A loop isoleucine, flanked by a glutamate and a glycine, marked the site where a nanobody was modelled against aspartate 1-decarboxylase from bacteria of the candidate phyla. All structures and effects described here were computed, and none was measured in the laboratory.

Target sequence: MQKIILNSKIHRMLVTNKNINYEGSIEIDKEILDLSNIHEGEMVQVVNLNTGERFETYTIAGKPGSRVCALNGGAARKGEIGDLLLIMSYCIIDLDKIETHKPTILIMGEGNEVKAKK

Starting nanobody: EVQLQASGGGFVQPGGSLRLSCAASGYIGNIYYMGWFRQAPGKEREFVSAILLRGSDFTYYADSVKGRFTISRDNSKNTVYLQMNSLRAEDTATYYCAPPNGPNLALDPSEYSYWGQGTQVTVSS

Predicted complex (target, then binder):
Amino acid sequence: MQKIILNSKIHRMLVTNKNINYEGSIEIDKEILDLSNIHEGEMVQVVNLNTGERFETYTIAGKPGSRVCALNGGAARKGEIGDLLLIMSYCIIDLDKIETHKPTILIMGEGNEVKAKK
Amino acid sequence: EVQLQASGGGFVQPGGSLRLSCAASGYIGNIYYMGWFRQAPGKEREFVSAILLRGSDFTYYADSVKGRFTISRDNSKNTVYLQMNSLRAEDTATYYCAPPNGPNLALDPSEYSYWGQGTQVTVSS
């Protein structure tokens, strides 16, 4: 038996950019993706902490060190620049591995700098 | 329309400090970021720092100034500040504040059109 379980969570990522005319995606600084164990193209669930909106999209890698978080295409309708997001990825694991599974959790601080990694 | 007034420049010795101000007047309702740029004689304008003017705090710095410069805002005065510490000779330039042309964070000067008057910063012995 397999379960869908949290793989990674990015807490309080600030929306820096919106591009309605781009393909639908969430663009995240490559360094932050790497630290969070989220890969380019990976599906994520996004929760807007300011509005309560929830949506799913895929990630694209932004310029390393830019600290960008851009809502692209239809995702741009789900938030405003300055809003804070929860960004979550999920994985499928065997039931017997759940007790040893440890998700990656990033807590963001000012300027989309990583404040803590758990 | 928005009007921008950069001020606070002057002469300082290496290691000294200055605080620049960028006061905005007029319509600011669609301005999300304010950027600071600088231009030394014979060089192109280069990005220094940017700040988000609404919502949660967001600041961004060029590598050359990170740790020495601090950008801040006072929304009650529609003013952005650049606190410049540990100044070096290579910080000598005319400093400009400007909003990007669109709502997004922008680091390239080609994404800015309204530069206003600059303020001169001179760091020398």
């Amino acid at each position: 038996m397999q379960k869908i379980i949290l793989n990674s969570k990015i807490h309080r990522m600030l929306v820096t950019n919106k591009n309605i005319n781009y393909e639908g995606s969430i663009e995240i600084d490559k360094e932050i993706l790497d630290l969070s164990n989220i890969h380019e193209g990976e599906m994520v669930q996004v929760v807007n902490l300011n509005t309560g909106e929830r949506f799913e999209t895929y990630t694209i890698a932004g310029k390393p060190g830019s600290r960008v978080c851009a809502l692209n295409g239809g995702a741009a309708r789900k938030g405003e620049i300055g809003d804070l997001l929860l960004i979550m990825s999920y994985c499928i694991i065997d039931l017997d591995k759940i007790e040893t599974h440890k998700p990656t959790i990033l807590i963001m601080g000012e300027g989309n700098e990583v404040k803590a990694k758990k | 329309e928005v009007q921008l007034q950069a001020s606070g420049g002057g002469f300082v010795q290496p290691g000294g400090s200055l605080r620049l101000s960028c006061a905005a007047s007029g319509y600011i309702g669609n301005i999300y970021y304010m950027g600071w740029f600088r231009q030394a004689p014979g060089k192109e304008r280069e990005f220094v720092s940017a700040i988000l003017l609404r919502g949660s705090d967001f600041t961004y710095y060029a590598d050359s100034v990170k740790g020495r410069f601090t950008i801040s805002r006072d929304n009650s005065k529609n003013t952005v500040y650049l606190q410049m510490n540990s100044l070096r000779a290579e910080d000598t330039a005319t400093y400009y504040c400007a909003p990007p042309n669109g709502p997004n964070l922008a680091l390239d000067p080609s994404e800015y059109s309204y530069w206003g008057q600059g303020t001169q910063v001179t760091v020398s012995s």

Residues were numbered sequentially along each chain, not by an antibody scheme. Initially, the binder's CDR1 lay against that isoleucine, target Ile81. CDR2 reached target Leu14, Arg67 and the stretch around Gly111, while CDR3 followed target Thr16 through Asn19.

Step 1 changed binder Tyr33 to Lys. The tyrosine had hydrogen-bonded to the backbone of target Thr16 and rested on Ile81. The variant was predicted to bind far more weakly and was dropped. It had no reliable pose, perhaps because a flexible, charged chain could not replace a ring that both covered a nonpolar surface and positioned a hydroxyl.

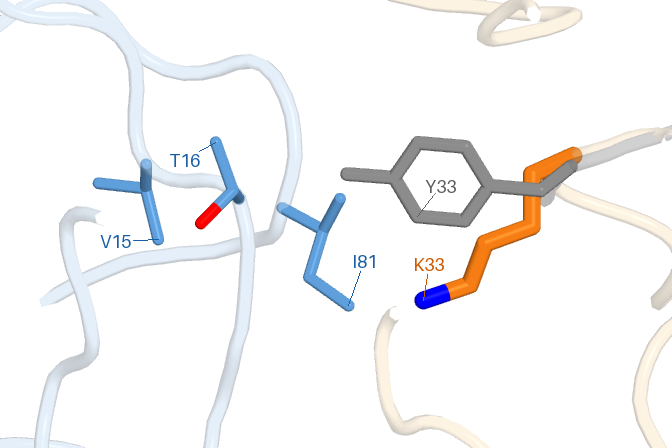
Binder Tyr33 to Lys, overlaid on the earlier pose near target Val15, Thr16 and Ile81, with the old side chain gray, the new one orange and target residues blue. Each close-up shows one of several predicted models, with close polar atoms joined by dashes; the discussion ignores those that don't recur across predictions.

Step 2 combined binder Tyr32 to Ser with Leu52 to Pro. Tyr32 had leaned on target Ile81, and Leu52 had grazed target Leu14, Ile81 and Gly82. The pair ranked far worse, and its placement was uncertain. Loss of the ring or distortion of CDR2 by proline could each have been responsible.

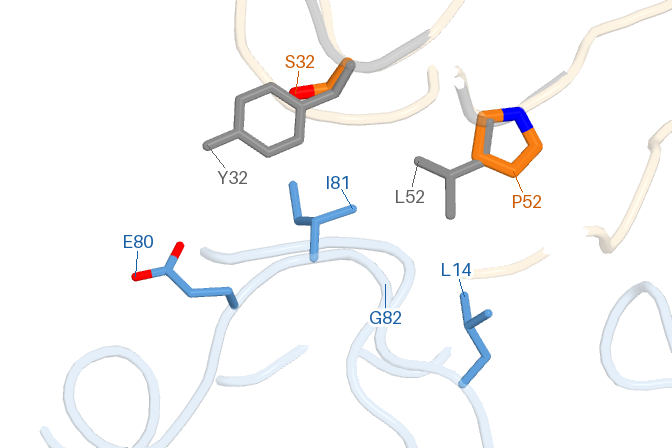
Binder Tyr32 to Ser and Leu52 to Pro, overlaid on the earlier pose beside target Leu14, Glu80, Ile81 and Gly82.

In step 3, binder Asn104 to Val replaced a residue that lay against target Asn17 and hydrogen-bonded to Asn19 and the Lys18 backbone. This was expected to reduce affinity sharply. No dependable pose emerged, plausibly because valine lacked the amide that suited this polar strand.

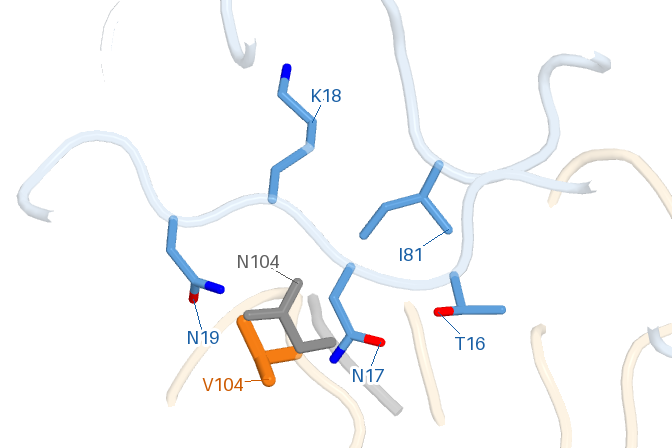
Binder Asn104 to Val, with target Thr16 through Asn19 and Ile81.

Step 4 changed binder Leu105 to Gln, where the main chain had hydrogen-bonded to target Thr16 and Asn17. The modelled interaction became much weaker, with no settled geometry. Backbone bonds alone did not explain this, though leucine may have helped shape CDR3.

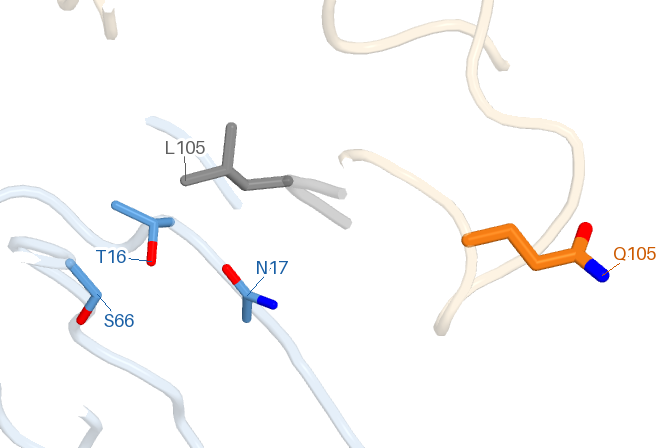
Binder Leu105 to Gln, superposed on the earlier pose near target Thr16, Asn17 and Ser66.

Step 5 paired binder Tyr32 to Phe with Phe58 to Ile. The tyrosine had touched target Ile81, while the phenylalanine had nestled among target Leu14, Thr16, Gly111 and Asn112. The design ranked far worse and could not be placed reliably. Isoleucine may have covered too little surface, but the missing hydroxyl could also have mattered.

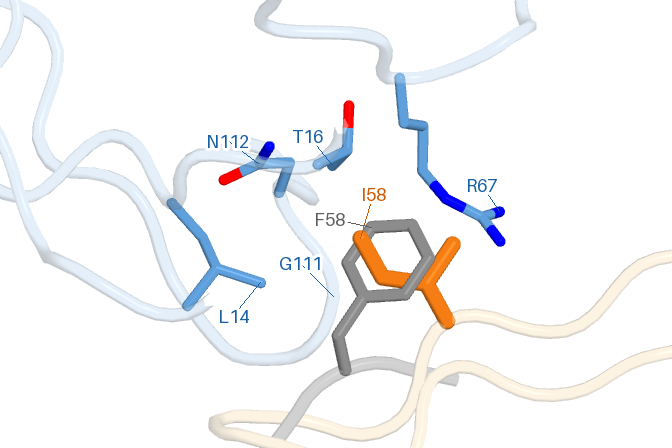
Binder Phe58 to Ile, with target Leu14, Thr16, Arg67, Gly111 and Asn112.

Binder Leu105 to His, in step 6, returned to the residue whose backbone met target Thr16 and Asn17. Binding was predicted to be far weaker, and the pose was unresolved. Together with the glutamine result, this suggested a need for leucine's shape or nonpolar character.

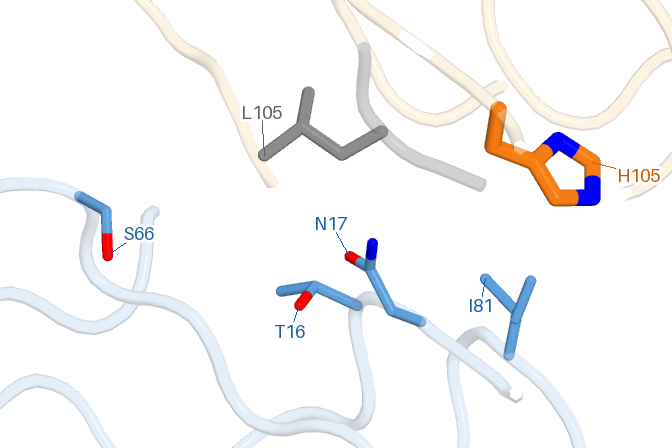
Binder Leu105 to His, overlaid on the earlier pose near target Thr16, Asn17, Ser66 and Ile81.

Step 7 changed binder Tyr33 to Gln, at the contact with target Ile81 and the Thr16 backbone. The substitution was expected to reduce affinity greatly, so the starting design remained the running best. As with lysine, no trustworthy pose formed, implying that a hydrogen-bond donor without the ring was insufficient.

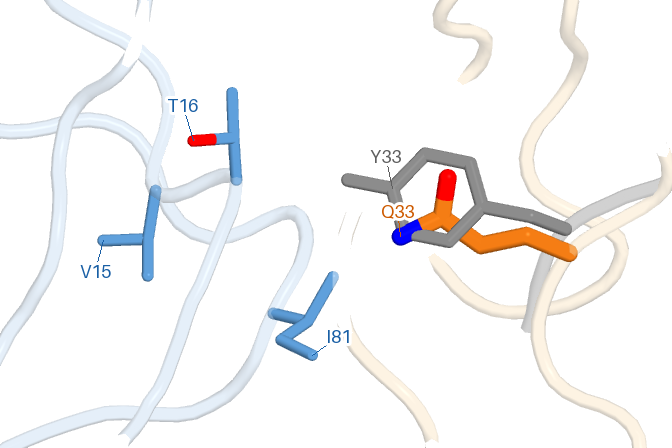
Binder Tyr33 to Gln, with target Val15, Thr16 and Ile81.

Step 8 changed binder Thr59 to Trp. Threonine had made a backbone hydrogen bond to target Arg67. The variant was predicted to bind more tightly and became the running best. Tryptophan kept that bond and lay across target Glu110 and Gly111, so its broad ring probably supplied useful packing. Nearby, binder Asp57 gained a backbone bond to target Gly111, and binder Phe58 exchanged target Asn112 for Arg67. Binder Tyr60 lost its contacts with target Gly65 and Arg67.

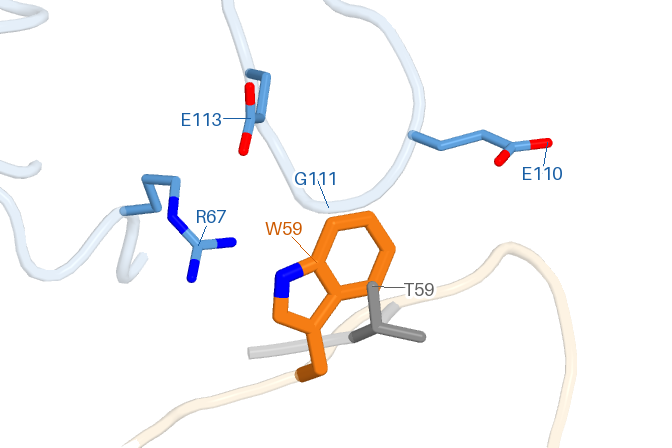
Binder Thr59 to Trp, with target Arg67, Glu110, Gly111 and Glu113.

In step 9, binder Ser56 to Phe altered a residue that only brushed target Leu14 and Leu84. It ranked far worse than the running best. The ring did settle against target Leu84, so the contacts offered no clear explanation; its bulk may have strained the loop.

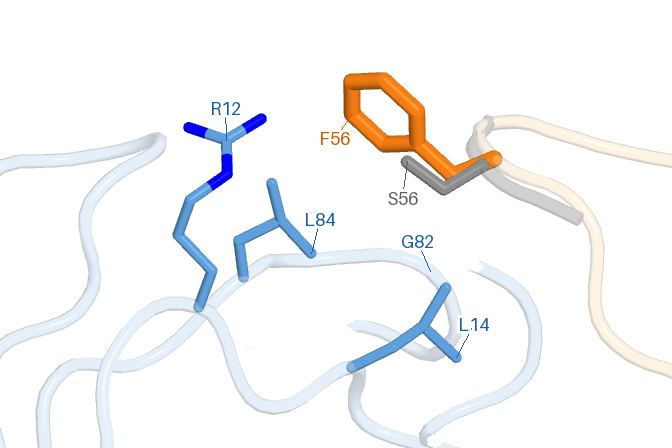
Binder Ser56 to Phe, with target Arg12, Leu14, Gly82 and Leu84.

Step 10 tried binder Ser56 to Asp, beside the same target leucines. The modelled interaction weakened greatly, leaving the pose in doubt. A carboxylate was probably costly to strip of water next to these nonpolar side chains.

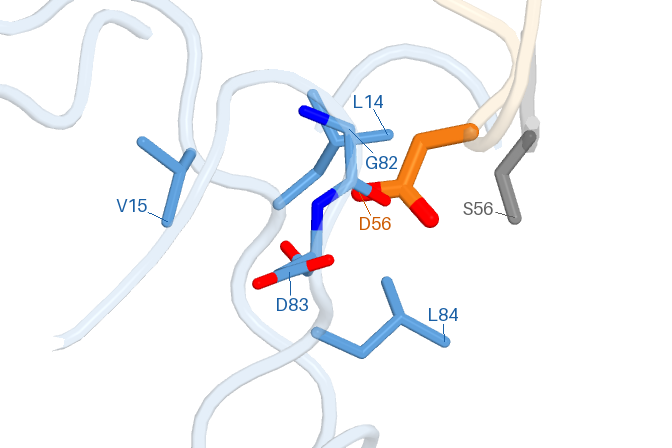
Binder Ser56 to Asp, superposed on the earlier pose near target Leu14, Val15, Gly82, Asp83 and Leu84.

Step 11 changed binder Asp57 to Ile. The aspartate had sat near the like charge of target Glu110 while bonding backbone to backbone with Gly111. The substitution was expected to enhance affinity and was carried forward. Isoleucine preserved the backbone bond, and relief of charge repulsion was the likely benefit.

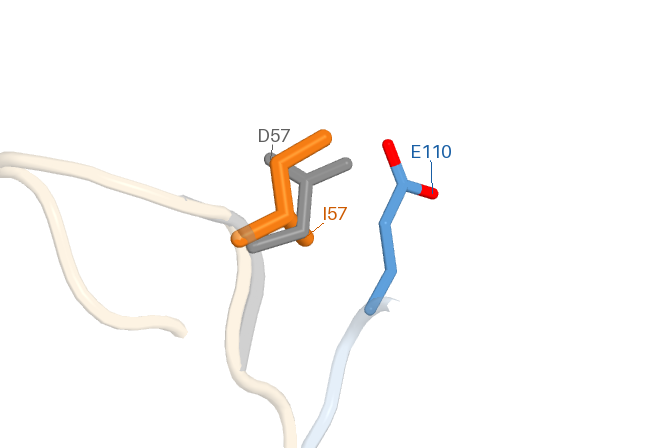
Binder Asp57 to Ile, with target Glu110.

Step 12 changed binder Trp59 to Ser. By then the ring covered target Glu110, Gly111 and Glu113, and the backbone bonded to Arg67. The variant was predicted to bind more weakly, so tryptophan stayed. Serine retained only the backbone bond, and binder Tyr60 parted from target Ser66. Like threonine, serine seemed too small to cover this patch.

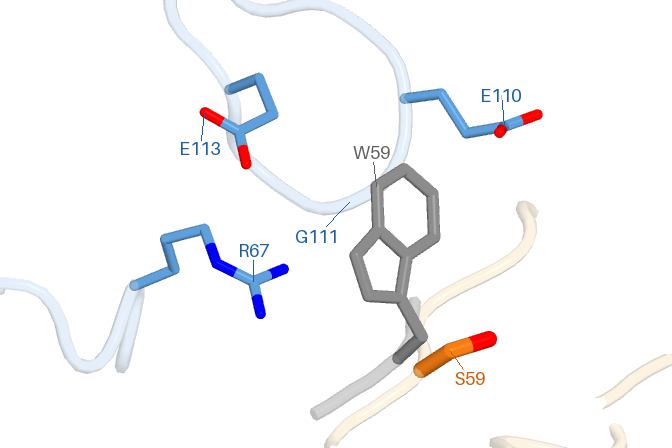
Binder Trp59 to Ser, with target Arg67, Glu110, Gly111 and Glu113.

Step 13 combined binder Gly55 to Lys with Pro103 to Gly. Gly55 had skimmed target Gly82, and Pro103 had rested on target Ile81. The modelled interaction became stronger, and both substitutions entered the running best. Lys55 found no lasting partner, and Gly103 scarcely reached target Ile81. However, binder Tyr32 now met target Glu80, and binder Ser56 touched target Leu14 and hydrogen-bonded to the Gly82 backbone. The benefit may have come from loop rearrangement, and neither substitution could be credited alone.

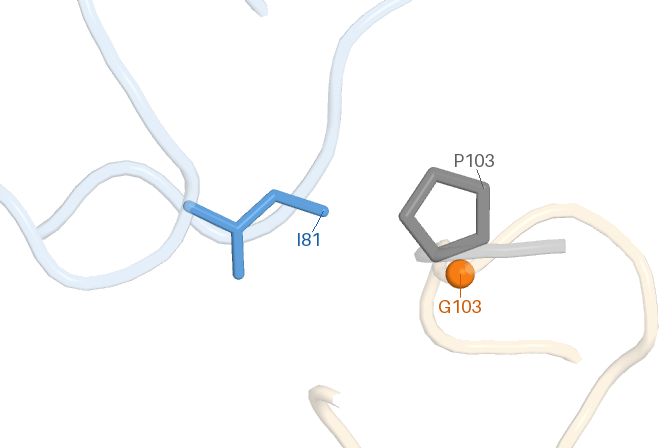
Binder Pro103 to Gly, with target Ile81.

Step 14 paired binder Leu52 to Tyr with Ile57 to Asn. Leu52 had contacted target Leu14, while Ile57 had lain against target Glu110 and bonded to the Gly111 backbone. The pair ranked far worse. Tyr52 met target Ile81 and Gly82, bonding to the Ile81 backbone, and Asn57 added a hydrogen bond to target Glu110. Binder Tyr32, however, lost target Glu80 and Ile81, which may have outweighed the new bonds.

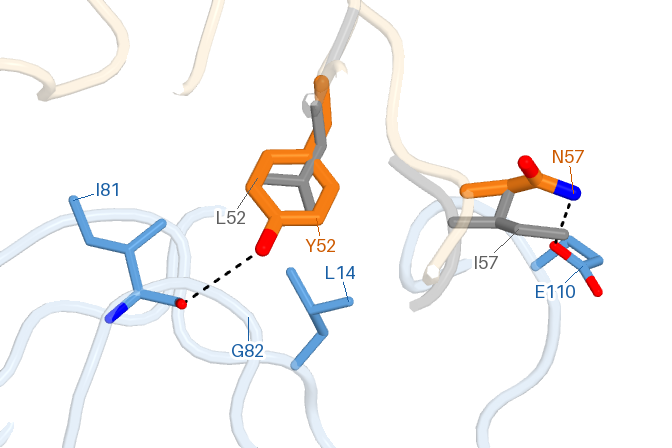
Binder Leu52 to Tyr and Ile57 to Asn, with target Leu14, Ile81, Gly82 and Glu110.

In step 15, binder Phe58 to Ser replaced the ring lying among target Leu14, Thr16, Arg67 and Gly111. This was expected to reduce affinity severely. Serine made no persistent contact, and binder Tyr32, Trp59 and Tyr60 each lost packing, suggesting that the ring had also steadied the wider interface.

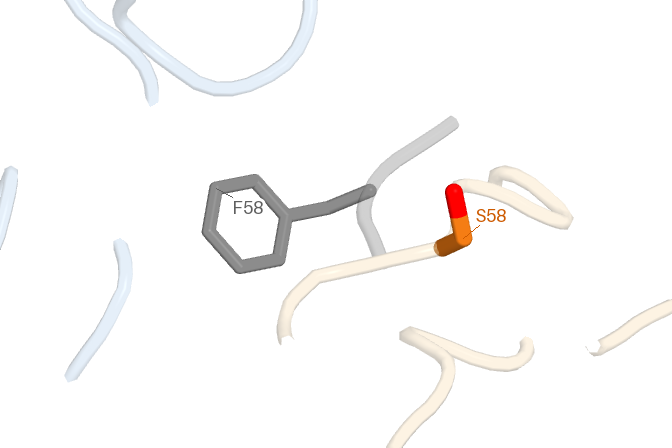
Binder Phe58 to Ser, with the old binder overlaid on the new pose and no target residue near enough to draw.

Step 16 joined binder Tyr32 to Met with Leu52 to Asp. The tyrosine had touched target Glu80 and Ile81, hydrogen-bonding to the former, and the leucine had met target Leu14. The design was predicted to bind far more weakly and had no credible pose. Either the lost phenol or a charge beside target Leu14 might have accounted for this.

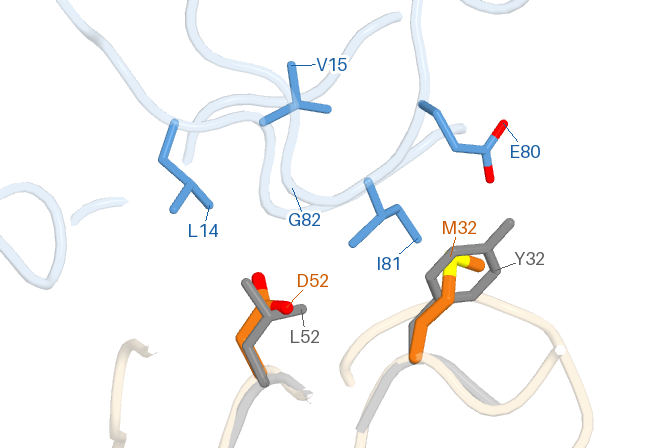
Binder Tyr32 to Met and Leu52 to Asp, overlaid on the earlier pose near target Leu14, Val15, Glu80, Ile81 and Gly82.

Step 17 combined binder Ile57 to Gln with Phe58 to Ile. Ile57 had engaged target Glu110 and Gly111, and Phe58 had spanned target Leu14, Thr16, Arg67 and Gly111. The modelled interaction grew much weaker. Gln57 merely brushed target Glu110 and Gly111, and Ile58 only grazed target Arg67. Binder Ser56 also lost packing with target Gly82, and binder Leu105 its bond to target Asn17. Loss of the ring fitted the earlier results at position 58, although glutamine may have contributed.

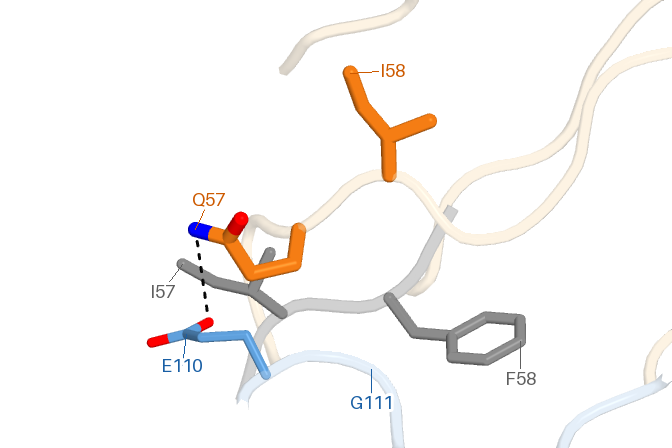
Binder Ile57 to Gln and Phe58 to Ile, with the old binder overlaid on the new pose near target Glu110 and Gly111.

Step 18 changed binder Leu52 to Phe, at the contact with target Leu14. The variant ranked worse and was not kept. The ring lay on target Ile81 and Gly82 instead. Although binder Trp59 gained target Glu113, binder Tyr32 lost target Glu80 and binder Ser56 lost packing with target Gly82. As with tyrosine here, an aromatic ring appeared to displace its neighbours.

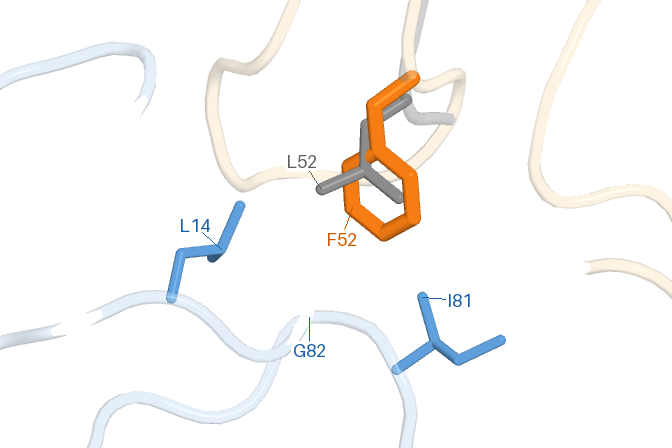
Binder Leu52 to Phe, with target Leu14, Ile81 and Gly82.

The best design overall came from step 13 and carried Gly55 to Lys, Asp57 to Ile, Thr59 to Trp and Pro103 to Gly. It ranked far better than the starting nanobody, and its interface was predicted with confidence.

Final nanobody: EVQLQASGGGFVQPGGSLRLSCAASGYIGNIYYMGWFRQAPGKEREFVSAILLRKSIFWYYADSVKGRFTISRDNSKNTVYLQMNSLRAEDTATYYCAPPNGGNLALDPSEYSYWGQGTQVTVSS

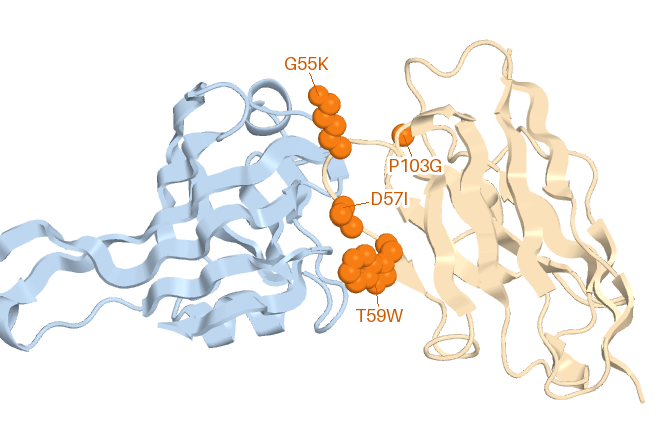
The whole final complex, with the target pale blue, the binder pale orange and side chains differing from the start as orange spheres.

Against this target, the predictions favored an aromatic core in CDR2: binder Phe58 among target Leu14, Thr16, Arg67 and Gly111, and binder Trp59 over target Glu110 and Gly111. They favored uncharged isoleucine over aspartate at binder position 57, beside target Glu110. Around target Ile81 they preferred binder Tyr33 and probably Tyr32, which was never varied alone. Along the target's polar strand they favored the amide of binder Asn104, followed by nonpolar Leu105. Binder Lys55 and Gly103 were supported only as a pair. Near target Leu14 and Gly82, the modestly sized binder Leu52 and Ser56 fared best. The predictions disfavored aromatic bulk at those two positions, acidic side chains at binder positions 56 and 57, and removal of the interface's existing aromatic rings.